User: The target is the catalytic subunit of a bacterial molybdopterin synthase: MFRLVDTPIEPAELDHALRRDEAGGYCSFEGRVRNHSDGRAVLGLDYQAYAPLAHAEALRILEEARDRFDIVAAAAIHRTGTLDIGDMAIWIGVSAAHRDAAFSACRYVIDEIKRRVPIWKRERYADGESAWIACHDTESDLSV
The starting design is a 64-residue minibinder: MSLEEQLLAMFRYLSERGSKAQDLQKEAFMEVNKRNANGEVDLEQNQKDLIEKLKEVIEEIEAQ

This is the structural model for those sequences.
Amino acid sequence: MFRLVDTPIEPAELDHALRRDEAGGYCSFEGRVRNHSDGRAVLGLDYQAYAPLAHAEALRILEEARDRFDIVAAAAIHRTGTLDIGDMAIWIGVSAAHRDAAFSACRYVIDEIKRRVPIWKRERYADGESAWIACHDTESDLSV
Amino acid sequence: MSLEEQLLAMFRYLSERGSKAQDLQKEAFMEVNKRNANGEVDLEQNQKDLIEKLKEVIEEIEAQ
């Protein structure tokens, strides 16, 4: 399952989404908006996506994870629109029988989404500068 | 190649060609998406239109 949402991602509901009796391991990644980027103070973050292509490619990535790793379930949610400091921009969850597969698949999914899915972000800096950039540049050090 | 595969290849190429290429690509994606939101969406035609826009962007970037 992959979703683009324009409302807050709710952590409590995510706990139940991937719970399986046959899975002893669970790994999740949450990318949240930080108050700084590249040494500059950040006020917030905007995301936009080209939804048809984002959905198609993200679903392929999830299927690749299921084919490559011994996992039970995987899902991802990306938020679009305007986000404030601390808001969750992306969530990824993976359940597996054992932890190694859960970690490996979770890492694969976040890295491939950042590399392949047409999502752009705009950081709103405290000094007033902002620009849209593609998430394709693997901005994992930005926590989003 | 499918329309999606062509679009993804162009997206990757332009995303690595500097800030001008990223700006032009973003404008093309947003413009085409906005037009279809205003009336109706034929996804296939939307993607064909976007491919033609991105070809123009690539030509402009490569002419420099």
């Amino acid at each position: 399952m992959f979703r683009l949402v324009d409302t807050p991602i709710e952590p409590a509901e995510l706990d139940h989404a991937l719970r399986r009796d046959e899975a002893g391991g669970y790994c999740s990644f949450e990318g949240r908006v930080r108050n700084h980027s590249d040494g500059r103070a950040v006020l917030g973050l905007d995301y936009q996506a080209y939804a048809p292509l984002a959905h198609a490619e993200a679903l392929r990535i999830l299927e690749e994870a299921r084919d490559r790793f011994d996992i039970v379930a995987a899902a991802a949610i990306h938020r679009t629109g305007t986000l404030d400091i601390g808001d969750m921009a992306i969530w990824i969850g993976v359940s597996a029988a054992h932890r190694d597969a859960a970690f490996s698949a979770c890492r694969y999914v976040i890295d491939e989404i950042k590399r392949r899915v047409p999502i752009w972000k705009r950081e709103r800096y405290a000094d007033g500068e902002s620009a849209w950039i593609a998430c394709h540049d693997t901005e994992s050090d930005l926590s989003v | 190649m499918s329309l999606e595969e062509q679009l993804l290849a162009m997206f990757r190429y332009l995303s690595e060609r500097g800030s001008k290429a990223q700006d032009l690509q973003k404008e093309a994606f947003m413009e085409v998406n906005k037009r279809n939101a205003n009336g109706e969406v034929d996804l296939e035609q939307n993607q064909k239109d976007l491919i033609e826009k991105l070809k123009e962007v690539i030509e402009e970037i490569e002419a420099q």
Where do they meet?

Reply: The binder's three helices meet a target surface that includes Tyr50, Pro52, Leu53, Pro118, Trp120 and a loop carrying Trp132 and His136. Nothing here is measured in a lab: both the structures and the effects of mutations are computed.

User: Does p.Phe11Ile + p.Gln47Tyr in the binder hurt or help binding?

Reply: It is predicted to hurt badly. In the starting design, binder Phe11 lies against target Arg116, Val117, Pro118 and Trp120, while binder Gln47 grazes target Tyr50. The variant cannot be placed reliably. Isoleucine may fail to fill the ring's space, but this trial cannot separate the mutations.

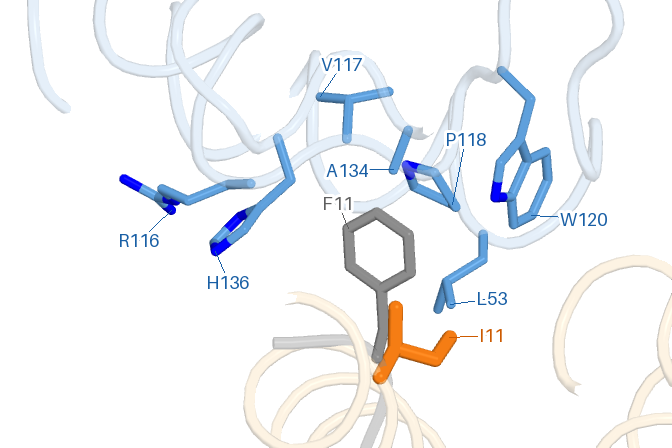
Binder p.Phe11Ile is overlaid on the earlier pose, old side chain gray and new orange, with target residues including Pro118 and Trp120 in blue. These views use one predicted model apiece and draw its polar contacts as dashes; the text counts only contacts that most of the models share.

User: If the starting design acquires p.Glu4Ala + p.Lys26Ala, which way does binding move?

Reply: Sharply upward, in the prediction, making this the best design so far. Binder position 4 loses its salt bridge to target Arg60 and now only brushes target Leu53. Binder Ala26 retains the lysine's contacts with target Trp120 and Trp132, and binder Gln22 gains contact with target Ile133. A small, uncharged side chain may suit those tryptophans better, though either mutation could be responsible. Both carry forward.

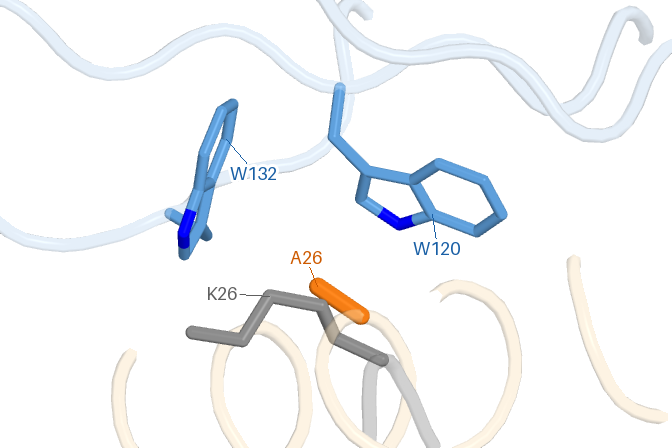
Binder p.Lys26Ala is shown beside target Trp120 and Trp132.

User: Would p.Arg12Tyr + p.Asp23Lys make that design worse or better at binding?

Reply: Far worse, as modelled. Binder Arg12 sits near the similarly charged target Arg115, and binder Asp23 skims target Ala131 and Trp132. Removing a repulsion sounds useful, yet no dependable complex emerges, and the old contacts do not explain why.

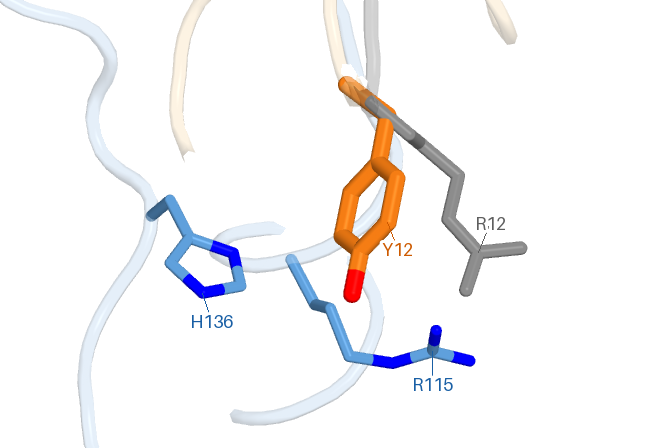
Binder p.Arg12Tyr is overlaid on the earlier pose near target Arg115 and His136.

User: Say whether p.Phe29Asp hurts or helps.

Reply: It hurts predicted binding severely. Binder Phe29, on helix 2, rests against target Tyr50 and Trp120, and with aspartate the binder's placement becomes uncertain. Burying a short, charged group between aromatic rings probably costs both hydrophobic contact and favorable interactions with water.

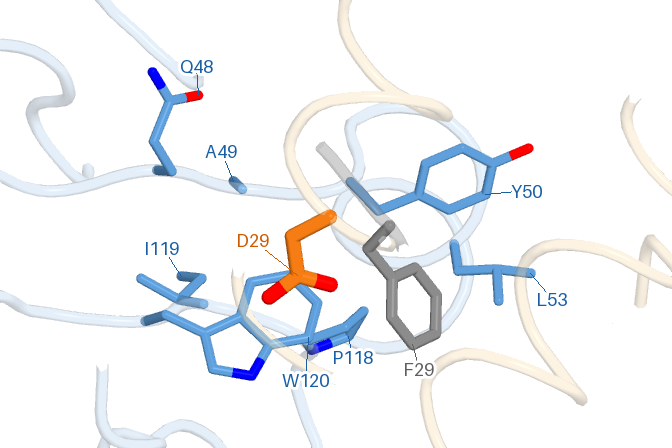
Binder p.Phe29Asp is overlaid on the earlier pose with target Tyr50, Leu53 and Trp120.

User: Which direction would binding take with p.Leu7Arg?

Reply: Steeply downward, the prediction says. Binder Leu7, on helix 1, makes a hydrophobic contact with target Leu53. The variant has no trustworthy bound structure, plausibly because arginine brings a charge to a nonpolar spot.

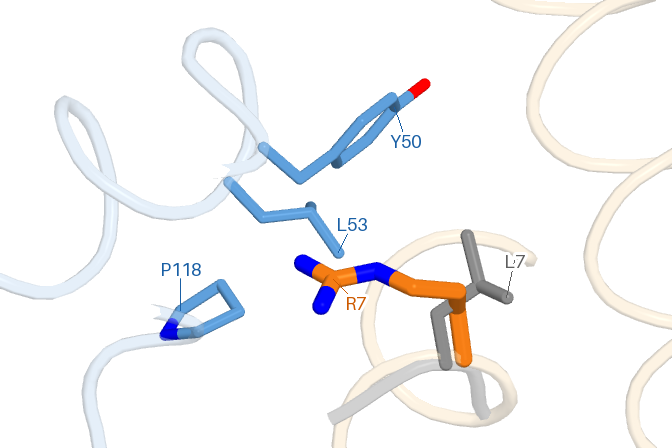
Binder p.Leu7Arg is overlaid on the earlier pose near target Tyr50, Leu53 and Pro118.

User: Would the binder be worse or better with p.Glu16Arg + p.Leu43Gly?

Reply: Much worse, by prediction. Binder Glu16 touches target His136 and binder Leu43 touches target Pro52, but the variant's position is unresolved. Glycine removes a hydrophobic side chain and may loosen helix 3, while the charge reversal could do its own harm.

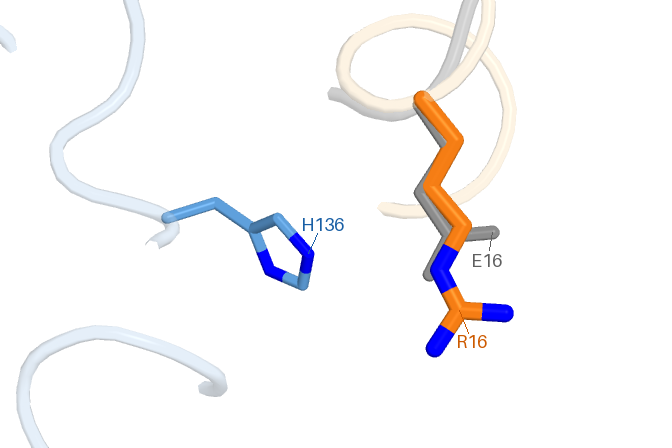
Binder p.Glu16Arg is overlaid on the earlier pose beside target His136.

User: Does p.Ala4Met + p.Phe29Trp hurt or help?

Reply: It is expected to hurt greatly. Binder Met4 meets target Leu53, and binder Trp29 reaches target Leu53 and Pro118 as well as Tyr50 and Trp120. However, the binder shifts: its Gln22 loses target Ile133 and a hydrogen bond to the backbone of target Ala134, and its Ala26 leaves target Trp120. Added bulk at either position may push helix 2 out of place.

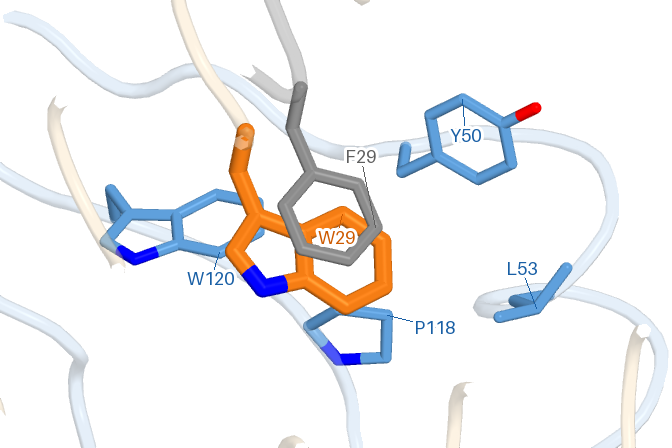
Binder p.Phe29Trp is shown among target Tyr50, Leu53, Pro118 and Trp120.

User: Suppose the best design so far acquires p.Phe29Ile. Where does binding go?

Reply: Downward, as computed. Binder Ile29 keeps target Tyr50 and Trp120 and adds target Gln48, but the binder moves. Its Phe11 trades target Arg116, Val117 and Ala134 for Tyr50. New contacts, including a salt bridge from binder Arg12 to target Asp137, apparently do not compensate. Hydrophobicity alone seems insufficient at position 29.

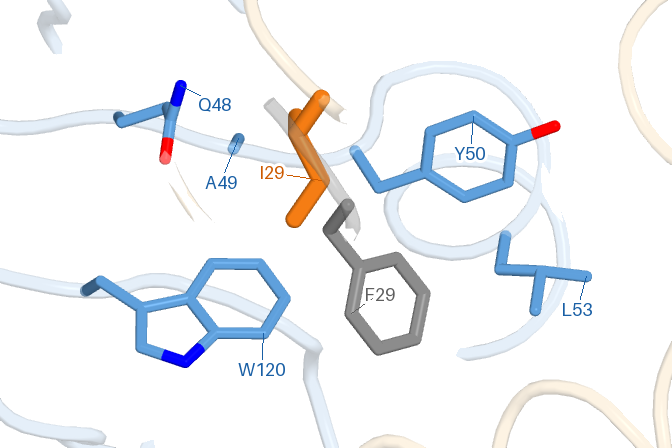
Binder p.Phe29Ile is shown with target Gln48, Tyr50 and Trp120.

User: Hypothetically, is binding worse or better with p.Leu8Trp + p.Gln47Tyr?

Reply: Far worse, in the prediction. Binder Leu8 nestles against target Leu53, Glu57 and Pro118, while binder Gln47 lightly touches target Tyr50, Pro52 and Leu53. The variant finds no convincing fit. Either larger ring could crowd the interface, and since p.Gln47Tyr also accompanies p.Phe11Ile, it could contribute to both losses.

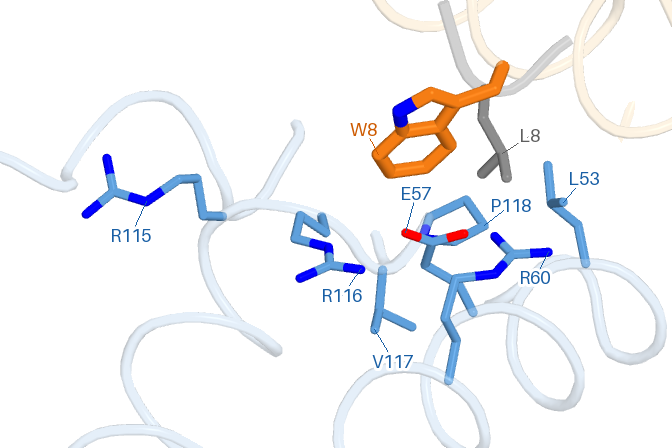
Binder p.Leu8Trp is shown with target Leu53, Glu57 and Pro118.

User: Does p.Phe29Met help or hurt?

Reply: It hurts modelled binding heavily. With binder Phe29 no longer against target Tyr50 and Trp120, no reliable arrangement appears. Methionine is nonpolar but flexible. Taken with aspartate, tryptophan and isoleucine, it suggests that this spot prefers a flat ring of phenylalanine's size.

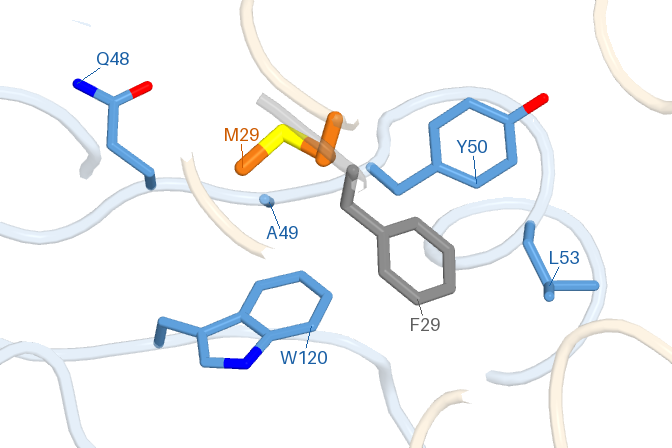
Binder p.Phe29Met is shown with target Tyr50, Leu53 and Trp120.

User: Which way would p.Ala26Met move binding?

Reply: Downward, by prediction. Binder Met26 still contacts target Trp120 and Trp132 and extends to target Gln48. Binder Val32 gains target Tyr50, but binder Met30 loses target Trp132. The longer side chain may compete for space with its neighbor one helical turn away, so alanine stays.

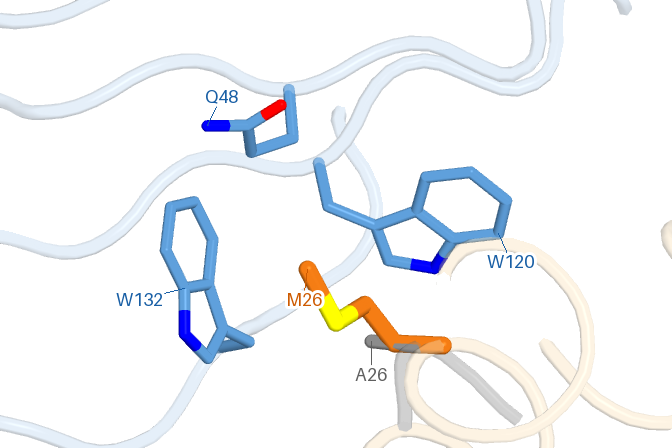
Binder p.Ala26Met is shown beside target Gln48, Trp120 and Trp132.

User: Would p.Phe11Met + p.Glu16His make binding worse or better?

Reply: Much worse, as computed. Binder Phe11 contacts target Arg116, Val117, Pro118, Trp120 and Ala134, and binder Glu16 lies against target His136. The variant's contacts are too uncertain to read. Losing such a well-surrounded ring is a plausible cause, although neither trial at position 11 changes it alone.

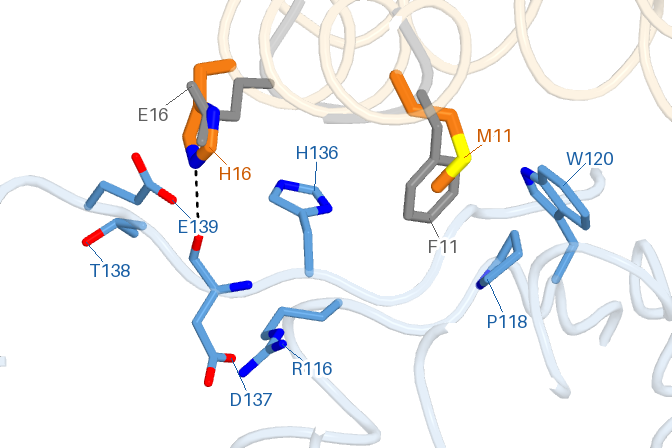
Binder p.Phe11Met + p.Glu16His is shown with target Arg116, Pro118, Trp120 and His136.

User: Say whether p.Gln25Ala helps or hurts.

Reply: It is predicted to hurt a great deal. Binder Gln25 leans on target Trp120, and the alanine variant has no well-defined placement. Even a polar side chain can cover part of an aromatic ring, and alanine is probably too short to do so here.

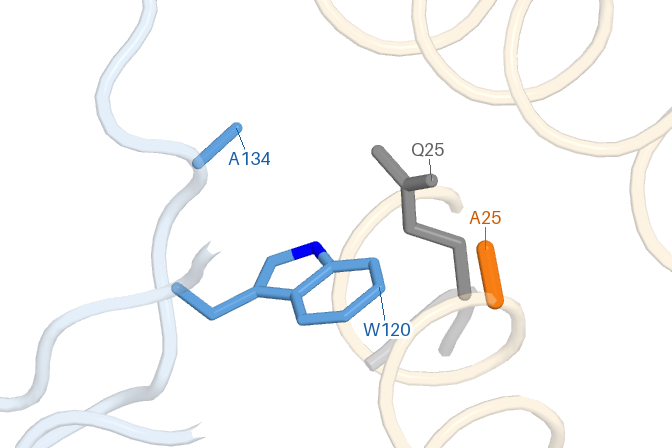
Binder p.Gln25Ala is overlaid on the earlier pose near target Trp120 and Ala134.

User: If the binder acquires p.Leu43Ala, where does binding head?

Reply: Far downward, in the model. Binder Leu43 reaches target Pro52, whereas alanine makes no lasting contact. Binder Asn33 also loses target Tyr50, and binder Gln22 loses target Ile133 and its hydrogen bond to target Ala134. The leucine may brace the wider interface, which would also fit the result with glycine.

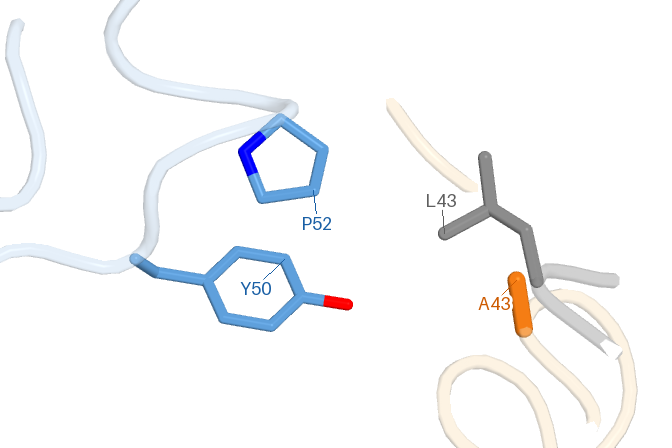
Binder p.Leu43Ala is shown with target Tyr50 and Pro52.

User: Is the binder worse or better with p.Arg12Tyr alone?

Reply: Far worse, the prediction says. Binder Arg12 lies near the positive charge of target Arg115, yet tyrosine again leaves no credible complex. This mutation is therefore damaging without p.Asp23Lys, though the contacts offer no reason.

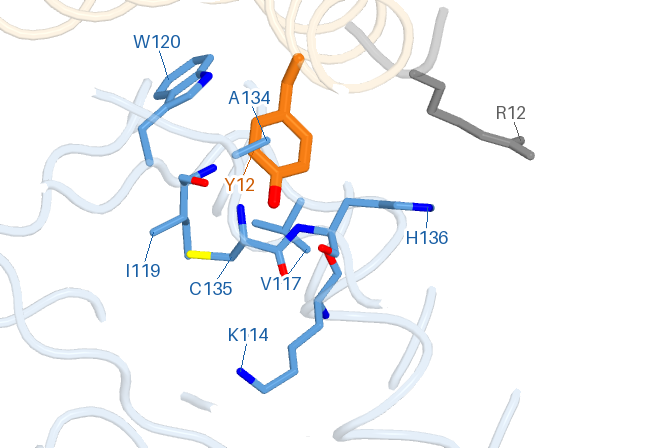
Binder p.Arg12Tyr is overlaid on the earlier pose with target Lys114, Trp120 and His136.

User: Does p.Gln22Ile hurt or help?

Reply: It hurts computed binding. Binder Ile22 touches target Ile133 and Ala134, but its side chain cannot make glutamine's hydrogen bond to the Ala134 backbone. Binder Phe11 also loses contact with that target alanine. The hydrogen bond seems worth more here than extra nonpolar surface.

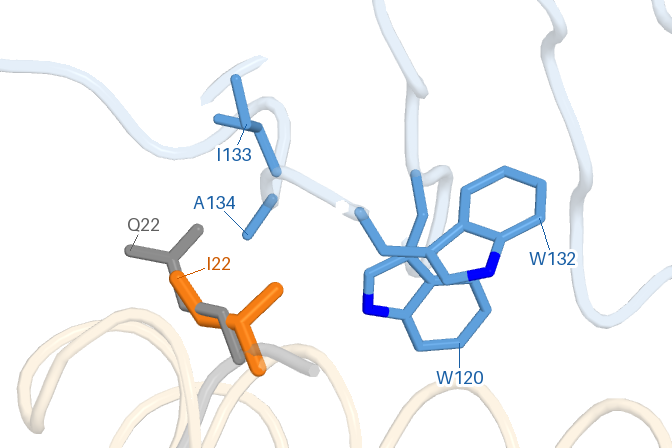
Binder p.Gln22Ile is shown beside target Trp132, Ile133 and Ala134.

User: In which direction would p.Asn36Tyr move binding?

Reply: Strongly upward, by prediction, and the mutation joins the best design so far. Binder Asn36, on helix 2, has no consistent target partner, while tyrosine reaches target Pro52. Binder Asn46 gains a hydrogen bond to target Tyr50, and binder Gln22 settles against target Ala134. Aromatic faces pair well with proline rings, which probably helps extend the interface.

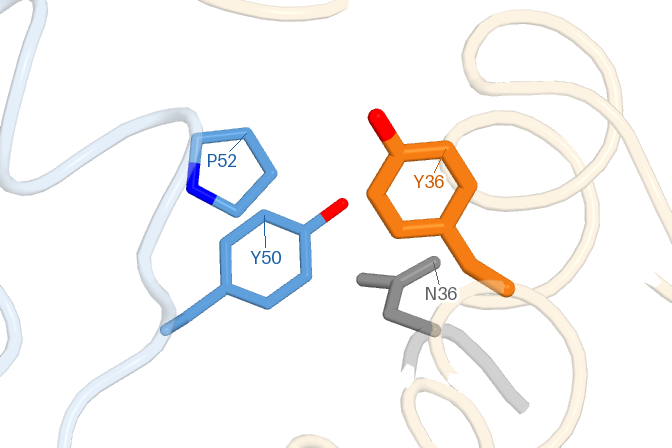
Binder p.Asn36Tyr is shown with target Tyr50 and Pro52.

User: Would p.Met30Ile make this design worse or better?

Reply: Neither, with predicted binding about the same. Binder Ile30 contacts target Gln48 and Trp132 just as methionine does, while binder Arg12 comes close to target Arg115. Either hydrophobic side chain seems adequate, and Met30 stays.

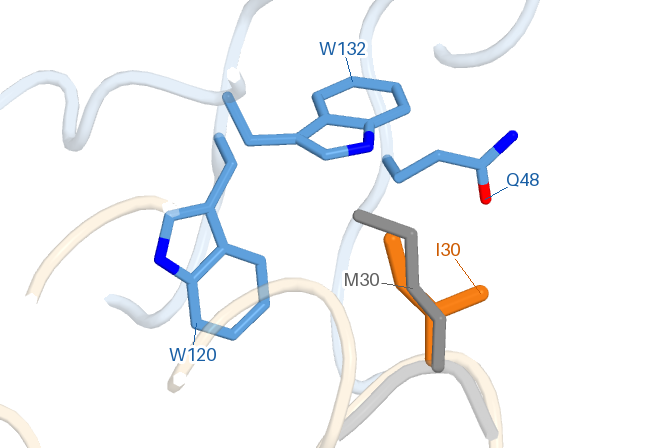
Binder p.Met30Ile is shown beside target Gln48, Trp120 and Trp132.

User: Does p.Val32Ala hurt or help?

Reply: It helps predicted binding and is kept. Binder Val32 has no stable target contact in the preceding design, but the smaller alanine meets target Tyr50. Binder Asn33 gains hydrogen bonds to the backbone of target Ala49 and Ala51, and binder Arg12 now touches target His136. Alanine favors helices and may let helix 2 sit closer.

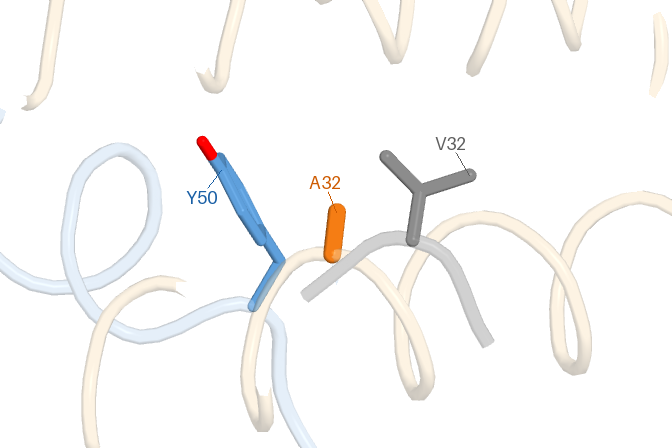
Binder p.Val32Ala is shown next to target Tyr50.

User: Which design comes out best overall?

Reply: The one carrying p.Glu4Ala + p.Lys26Ala + p.Val32Ala + p.Asn36Tyr. Its interface is confidently modelled, and it is predicted to bind far better than the start.
Its sequence is: MSLAEQLLAMFRYLSERGSKAQDLQAEAFMEANKRYANGEVDLEQNQKDLIEKLKEVIEEIEAQ

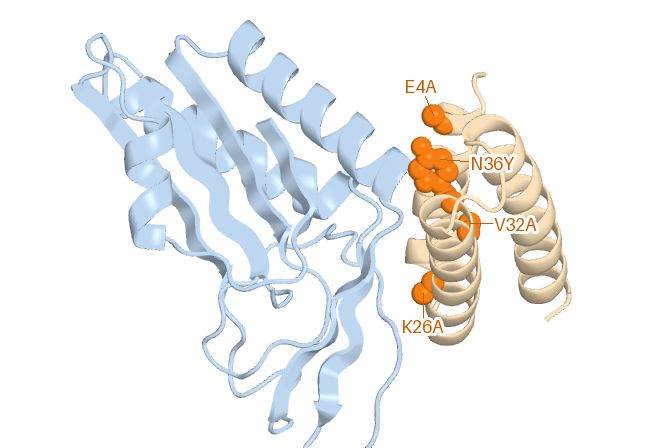
The whole final complex is shown with the target pale blue, the binder pale orange and the side chains that differ from the start as orange spheres.

User: What does this target want from a binder?

Reply: The predictions favor a closely fitted hydrophobic center. That means binder Phe29 against target Tyr50 and Trp120, binder Leu7 against target Leu53, and binder Leu43 and an aromatic Tyr36 against target Pro52. Binder Leu8 and Phe11 also look important, though their mutations come only in pairs. Along helix 2, small side chains are favored at binder positions 26 and 32, while position 30 accepts methionine or isoleucine.

Around that center, the predictions favor polar side chains with specific partners: binder Gln22 and Asn33 hydrogen bonding to the target backbone, binder Asn46 to target Tyr50, and binder Gln25 lying against target Trp120. On the binder, they argue against arginine at 7, tyrosine at 12, isoleucine at 22, shortening 25 or 43, and replacing Phe29. Extra bulk is best avoided where its new contacts come at the cost of existing ones.